# Mutating an antibody Fv against a Bacillus MaoC-like protein

The target was a MaoC-like domain-containing protein from Bacillus.

Target sequence: MKTIEFIISEADIEAFAHVSGDFNPVHLDQEYAKVHGFPNRISHGLLTMGKVWSVLSSHFLKPNDLPYSYEMKFIAPVFVGDTVTLSINHVGDKWTIKGVCAKKPIINATILIKQ

Starting Fv, with heavy (H:) and light (L:) chains each numbered sequentially: VH: QVQLVQSGAEVKKPGSSVKVSCKASGGNLKYLALGWVRQAPGQGLEWVGSVTIKYGHANYARKFQGRVTITADKSSNIAYMELTSLRFEDTAVYYCARPEFGYNFEIGLDYSYFSGVWGQGTTVTVSS VL: QSALTQPPSASGSPGQSVTISCTGTYNDVGGYGYVSWYQQHAGKVPKLMIFEVSKRPSGVPDRFSGSKSGNTASLTVSGLQAEDEADYYCSSPAGGPNSLVFGGGTKLTVL

Predicted structure:
């Protein structure tokens, strides 16, 4: 089992909004997020999935490794500027990833990868 | 609060184009988005598309893909809907309306719905 | 992309309850789709009655209620009154941000 960290930056949110077409102000506007009960702008769910994939692939995978399933359970929102700590474990094709922020679970992911 | 005022009625021939405007004023216009909904006589509501004013990003219903262009003028808070290659069945009242946005963090997805802010509608009649 | 199916008409007598259905697929209703309902009187703009399946905006009477079971959302109007005679539309997100689809509409007649 290994731990790796990433941060969702303001630049990441802006870039993902343009790529996905998702300009919901809960992601982009701090005041809108507060009015809707969040302490800060929240990451798009798919952006968080993309960050987890980026960390996993760059640290553990080779060019010929073939992902064929990716599922994520969202436990809590991920906020702009938060540091996400991943705990990564794998048995056979199955990669299990647990993400926490400030000791609170935020995601659980399962990725199936044929090596 | 936010008010939406649309351009006036249009009479067009088949094969031509129409461009309808929607000006937003009052209230908090930061991150404003505007949706377009049409209603043919005696028919139901039909979503046409939307645009974010600040970013100029538009989305279109698949039915209108290729015939509709939705744009925005950020400096004046005006959205435009242009529909080309007009047909008789495009005869309708075209509304702009302000969406409200929520977020379901359990599935990591947004959702939207139209709040109570609608323009007055623009009647487009396609007639020979 | 996906059509939402509503009955074309519904009716009830004053004081009765009427339920209007909105049937879609897993991707627009059955899963995590947040269905909204709109009321439209003749010649008027639509009015939001229900959002997030079952929530009422301020000013909407509590005799309007929303629910969902499987791939079908429902609007129930209890204590039916003459002013409830209108067209009713459901809508759901069309699987992407800033996308919507409407049902075909239901004309509610108060007998």
């Amino acid at each position: 089992m290994k731990t790796i960290e990433f941060i969702i930056s303001e630049a990441d949110i802006e870039a993902f909004a343009h790529v996905s077409g998702d300009f919901n102000p809960v992601h982009l506007d701090q005041e809108y997020a507060k009015v809707h009960g969040f302490p800060n702008r929240i990451s798009h769910g798919l952006l968080t999935m993309g960050k987890v994939w980026s960390v996993l692939s760059s640290h553990f995978l080779k060019p010929n490794d073939l992902p064929y399933s990716y599922e994520m359970k969202f436990i809590a929102p991920v906020f702009v500027g938060d540091t996400v700590t991943l705990s990564i474990n794998h048995v056979g094709d199955k990669w299990t990833i647990k993400g926490v922020c400030a000791k609170k679970p935020i995601i659980n992911a399962t990725i199936l990868i044929k090596q | 609060q936010v008010q939406l005022v649309q351009s006036g009625a249009e009479v067009k021939k088949p094969g031509s184009s129409v461009k309808v405007s929607c000006k937003a004023s009052g209230g908090n216009l930061k991150y404003l988005a505007l949706g377009w909904v049409r209603q043919a006589p005696g028919q139901g509501l039909e979503w046409v598309g939307s645009v974010t004013i600040k970013y100029g990003h538009a989305n279109y219903a698949r039915k209108f893909q290729g015939r509709v262009t939705i744009t925005a003028d950020k400096s004046s808070n005006i959205a435009y809907m242009e529909l080309t290659s007009l047909r008789f069945e495009d005869t309708a009242v075209y509304y702009c309306a302000r969406p409200e946005f929520g977020y379901n963090f359990e599935i990591g997805l947004d959702y939207s719905y139209f709040s109570g802010v609608w323009g007055q509608g623009t009647t487009v009649t396609v007639s020979s | 992309q996906s059509a939402l199916t509503q009955p074309p008409s519904a009716s009830g007598s004053p004081g009765q309850s009427v339920t209007i259905s909105c049937t879609g697929t897993y991707n627009d209703v059955g899963g995590y789709g947040y269905v909204s309902w709109y009321q439209q009187h003749a010649g008027k703009v639509p009015k939001l009655m229900i959002f997030e399946v079952s929530k009422r905006p301020s000013g909407v009477p509590d005799r309007f209620s929303g629910s969902k079971s499987g791939n079908t959302a429902s609007l129930t109007v209890s204590g039916l009154q003459a002013e409830d005679e209108a067209d009713y539309y459901c809508s759901s997100p069309a699987g992407g941000p800033n996308s919507l689809v409407f049902g075909g509409g239901t004309k509610l007649t108060v007998l």

All structures and outcomes here were predicted by computation, and none was tested experimentally.

## The aromatic side chains of the heavy chain

Predicted affinity was essentially unchanged by H:Y55F + H:Y103F. Removing the hydroxyls cost H:55, in CDR-H2, its hydrogen bond to target E14, and H:103, in CDR-H3, its bonds to the backbone of S43 and G45 (unprefixed residues are the target's). Both rings still packed against the target, and a new bond from H:N28 to D29 may have compensated. The starting design remained the parent.

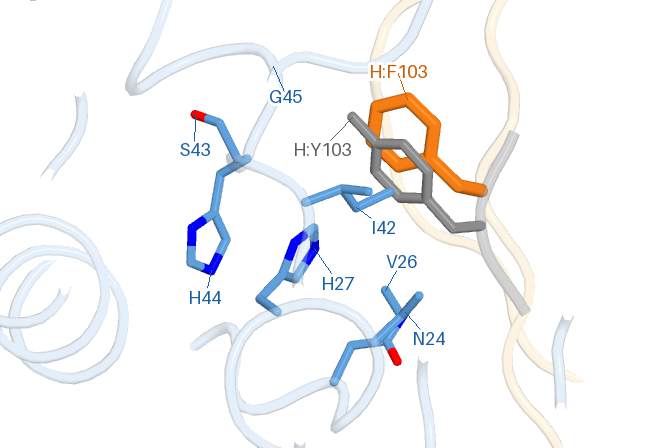
H:Y103F is shown near H27, I42, S43 and G45, with the old side chain gray, the new one orange and target residues blue. Only one of the repeated predictions is pictured each time, with dashes for its possible hydrogen bonds; the text counts only contacts that most of the models share.

The pair H:Y55W + H:Y103E underperformed the parent in the model. Tryptophan lost the E14 bond but reached L28. Glutamate bonded to H27, giving up V26 and the backbone bonds. A charge may suit this partly hydrophobic site less than a ring does, although the pair did not isolate that effect.

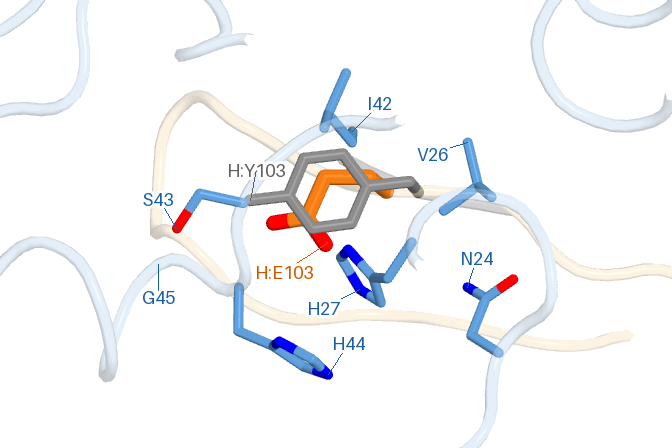
H:Y103E is shown with V26, H27, I42, S43 and G45.

For this binder, H:F101Y was predicted to be neutral and was not kept. Either ring lay against N24 and P25 while the backbone bonded to Y32, and the added hydroxyl found no partner on the target.

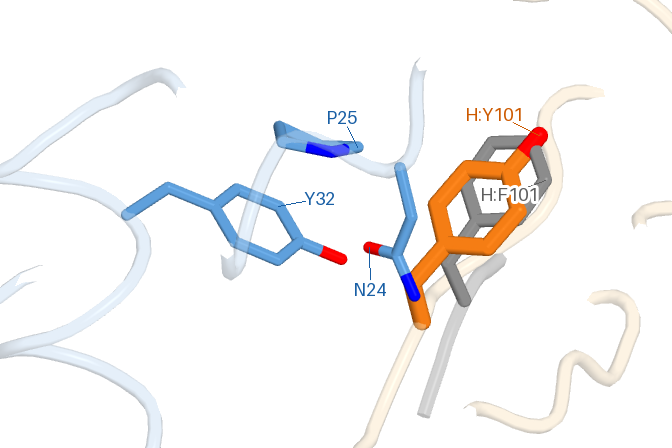
H:F101Y is shown with N24, P25 and Y32.

In the H:F105I variant, modelled binding was stronger than in the parent. This CDR-H3 phenylalanine had covered I75, A76 and P77. Isoleucine kept the last two and exchanged I75 for F38, while H:Y103 lost touch with V26. A compact, branched side chain apparently fitted this hydrophobic patch better, and the variant became the parent.

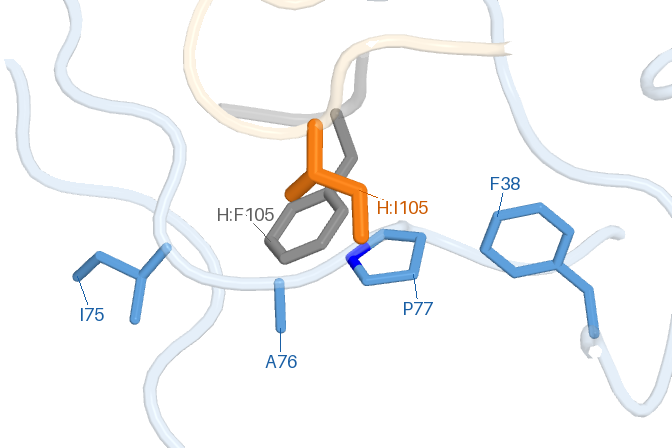
H:F105I is shown with F38, I75, A76 and P77.

Predicted affinity fell sharply with H:Y31W + H:I105G. In CDR-H1, tryptophan preserved the packing on P25, L28 and D29, moving its hydrogen bond from the L28 backbone to D29. Glycine abandoned F38, A76 and P77, and H:Y103 lost its G45 bond. Stripping the hydrophobic patch of its partner was the likelier cause.

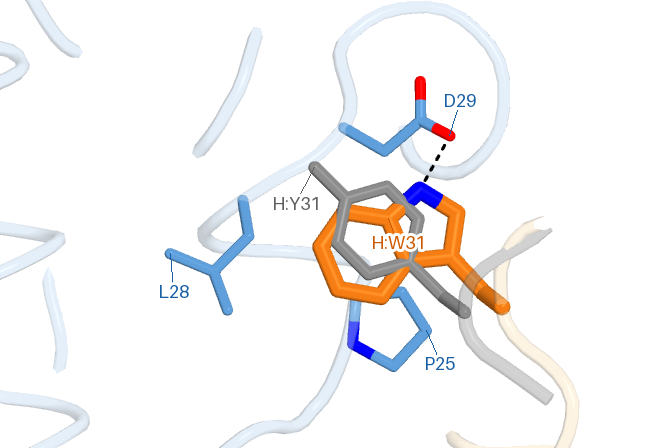
H:Y31W is shown with P25, L28 and D29.

The combination H:T52R + H:Y55F ranked below the parent in the model. Like threonine, arginine lay against F23, and it added a bond to that residue's backbone. Phenylalanine held H18 and F23 but lost L28, which H:Y55 reached in this parent. The extra bond may not have repaid the lost packing or the cost of accommodating a long, charged side chain.

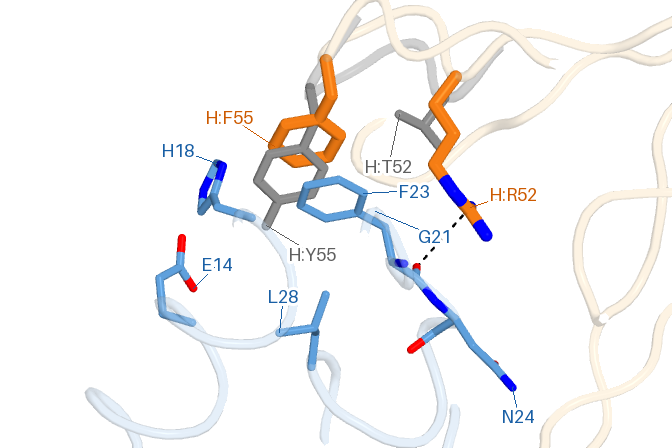
H:T52R and H:Y55F are shown with H18, F23 and L28.

## CDR-H3 and the neighbouring light-chain loop

Together, H:I107R + L:P97G had little predicted effect on binding. Position H:107 only grazed F74 with either side chain. Glycine in CDR-L3 gave up the proline's contact with D22, while H:F101 gained packing on Y32. Both mutated positions appeared peripheral, and the parent stayed.

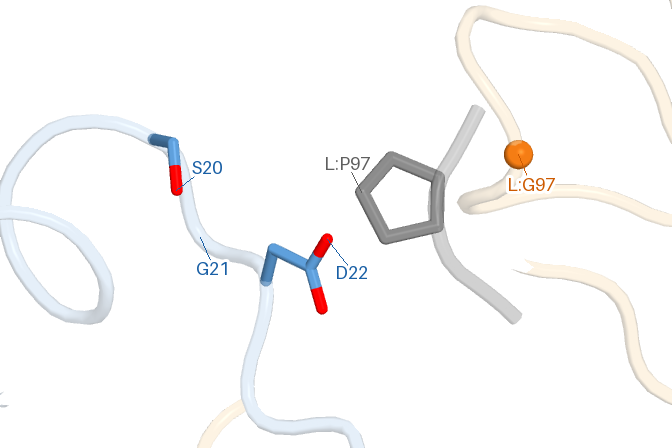
L:P97G is shown with S20, G21 and D22.

With H:F101Y, now on the H:I105 background, modelled binding was about as strong as in the parent. Tyrosine retained the N24 and P25 contacts and the backbone bond to Y32. It also packed on Y32, but brought no clear benefit and was set aside.

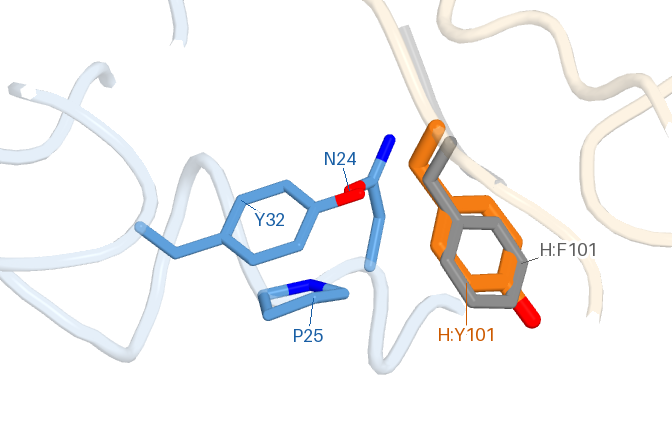
H:F101Y is shown with N24, P25 and Y32.

Predicted affinity dropped steeply with H:G108Q + L:P97K. Glycine had made a backbone-to-backbone hydrogen bond with G45; glutamine bonded to the G45 backbone and packed against G45 and F74. Lysine lost the D22 contact, a loss already tolerated with L:P97G. This suggested that a side chain at H:108 disturbed the close approach of the backbones, although lysine could have contributed.

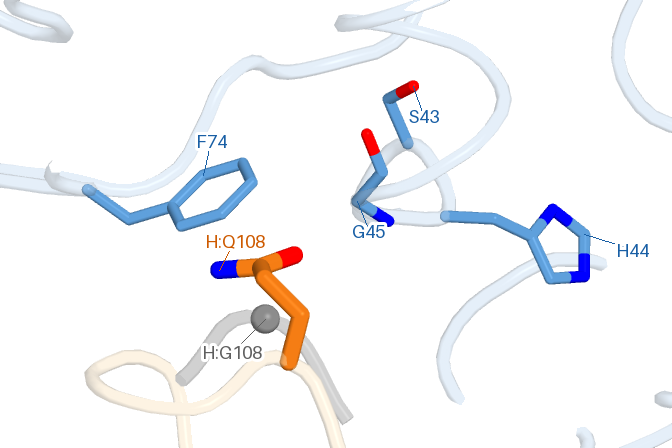
H:G108Q is shown with S43, H44, G45 and F74.

The pair H:Y55W + H:Y103F matched the parent in the model and was not kept. Tryptophan held F23 and L28 but left H18. Phenylalanine held H27 and I42 without the G45 bond. Since H:Y55W was tolerated here, glutamate became the more plausible cause of the earlier H:Y55W + H:Y103E result, though the parents differed.

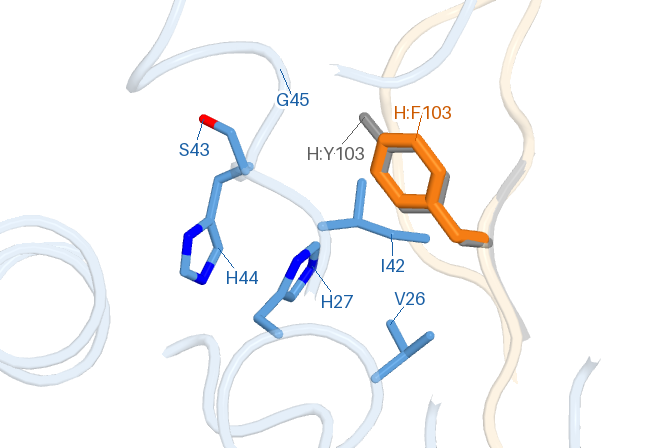
H:Y103F is shown with H27, I42 and G45.

For this binder, H:I107L + H:D110S was predicted to help binding. Leucine, like isoleucine, scarcely reached F74. Aspartate had bonded to N24 and H27 but sat near the negatively charged D22. Serine kept both bonds and added one to D22 itself. Replacing repulsion with a hydrogen bond probably explained the gain, which came despite lost bonds at H:Y31, H:G102 and H:Y103. Both mutations were carried forward.

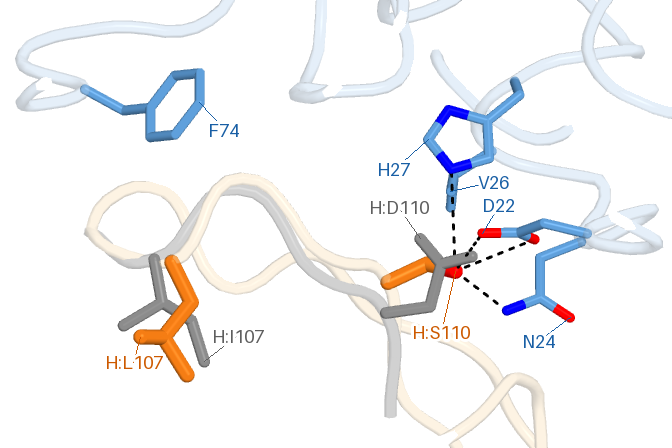
H:I107L and H:D110S are shown with D22, N24, H27 and F74.

In the H:P99K + H:F101Y variant, modelled binding was stronger than in the parent. Neither residue at H:99 made lasting target contact, and tyrosine kept N24 and P25 while losing Y32. Nearby, H:G102 and H:Y103 regained their bonds to N24 and G45. Because H:F101Y alone had been neutral, replacing proline may have let CDR-H3 settle differently, an indirect effect the contacts could not establish. This variant became the parent.

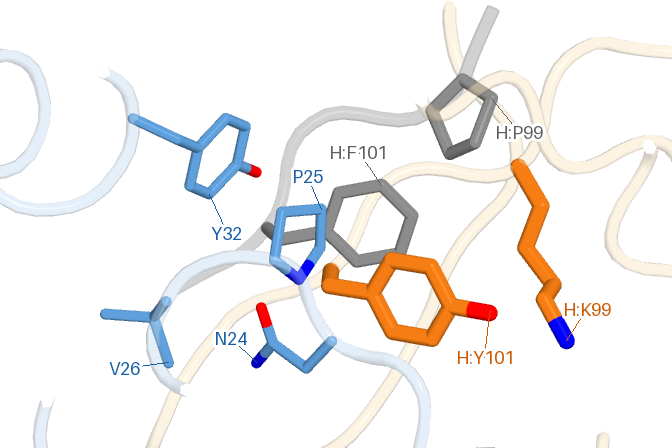
H:P99K and H:F101Y are shown with N24, P25 and Y32.

## Around target residues G21 to D29

Predicted affinity was far lower with H:Y55E + H:S110F. The model could not place this variant reliably, so its contacts were unknown. The mutations removed a ring from H18, F23 and L28 and replaced the small partner of D22, N24 and H27 with a bulky nonpolar group. Either could have been damaging.

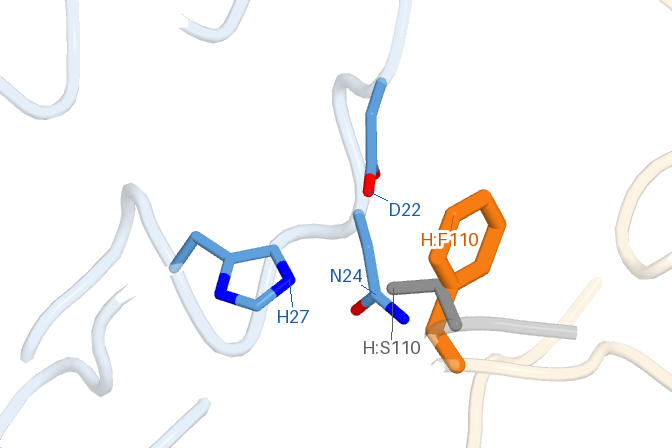
H:S110F is shown with D22, N24 and H27.

The combination H:Y31F + H:L107F ranked level with the parent in the model. At H:31, phenylalanine kept P25 and D29 and added Y32, suggesting that the hydroxyl was dispensable. Even a ring at H:107 only brushed F74. Neither mutation was retained.

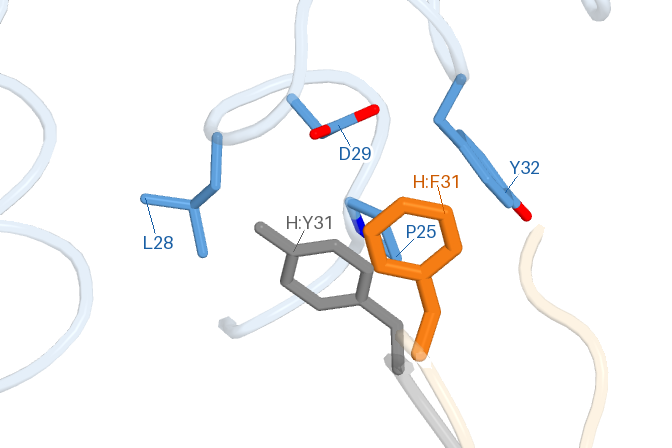
H:Y31F is shown with P25, L28, D29 and Y32.

The pair H:H57S + H:L107F was predicted to leave binding much as it was, so the parent stood. In CDR-H2, serine lost the histidine's contact with G21 but kept F23, and H:107 again stayed marginal. A large side chain seemed unnecessary at H:57.

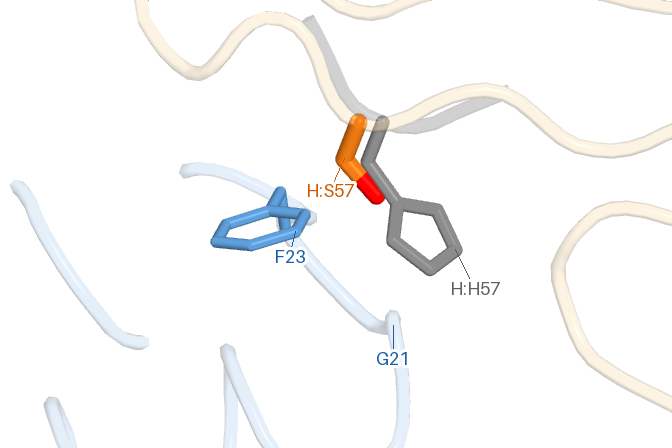
H:H57S is shown with G21 and F23.

In the H:Y31F + H:G102L variant, modelled binding was about as strong as in the parent. Leucine lost the glycine's backbone bond to N24, and H:Y103 lost its G45 bond. Phenylalanine added L28 to its P25 and D29 contacts. Either these changes offset one another or each mattered little, and the variant was not adopted.

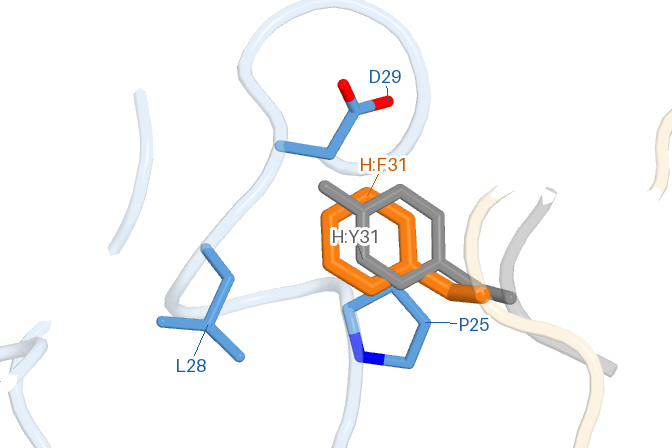
H:Y31F is shown with P25, L28 and D29.

Predicted affinity declined with H:Y101D + H:S110D. Aspartate at H:101 regained the backbone bond to Y32 but lost the packing on P25. At H:110 it kept the N24 and H27 bonds but again placed a negative charge beside D22. Light-chain contacts with G21 and D22 also disappeared. The result fitted the repulsion proposed earlier, though losing the ring may also have counted.

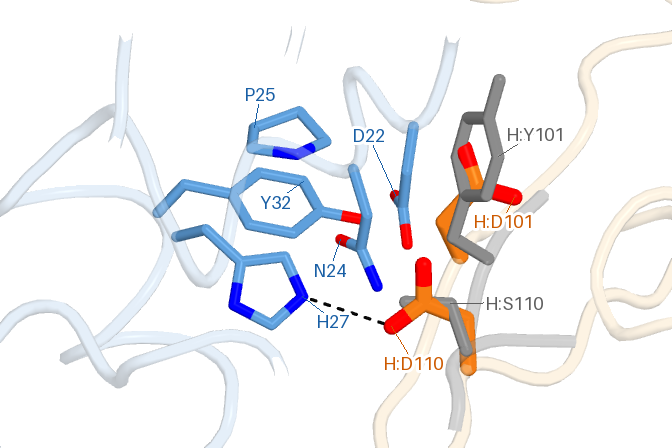
H:Y101D and H:S110D are shown with D22, N24, P25, H27 and Y32.

## The interface as a whole

The best design carried H:P99K + H:F101Y + H:F105I + H:I107L + H:D110S, all in CDR-H3. Its interface was modelled with confidence, and it was predicted to bind far better than the starting Fv.

Final sequence: VH: QVQLVQSGAEVKKPGSSVKVSCKASGGNLKYLALGWVRQAPGQGLEWVGSVTIKYGHANYARKFQGRVTITADKSSNIAYMELTSLRFEDTAVYYCARKEYGYNIELGLSYSYFSGVWGQGTTVTVSS VL: QSALTQPPSASGSPGQSVTISCTGTYNDVGGYGYVSWYQQHAGKVPKLMIFEVSKRPSGVPDRFSGSKSGNTASLTVSGLQAEDEADYYCSSPAGGPNSLVFGGGTKLTVL

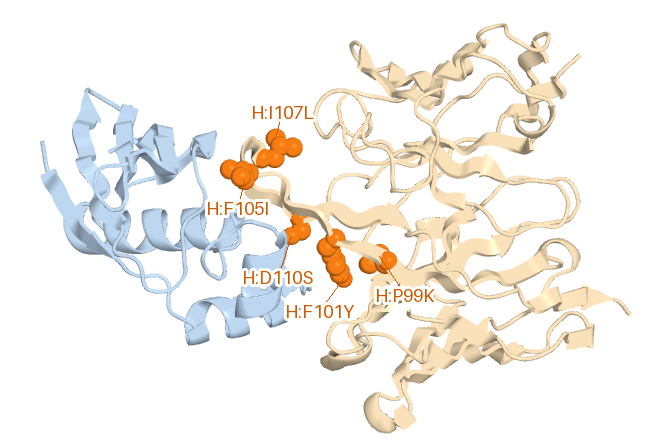
The final complex is shown with the target pale blue, the binder pale orange and the mutated side chains as orange spheres.

The predictions favored a small, neutral hydrogen-bonding residue at H:110 facing D22, N24 and H27, and a branched hydrophobic residue at H:105 against A76 and P77. They favored glycine at H:108, where the backbone met G45. Aromatic rings suited H:55 on F23, H:101 on P25, H:103 on H27 and I42, and H:31 on P25 and D29, with their hydroxyls largely optional. Lysine at H:99 accompanied a gain without directly engaging the target, while H:57 and H:107 tolerated change.

The changes to avoid, each inferred from paired mutations, were acidic residues in place of the rings at H:55, H:101 or H:103, negative charge or bulk at H:110, arginine at H:52, a large side chain at H:108, and removal of the side chain at H:105.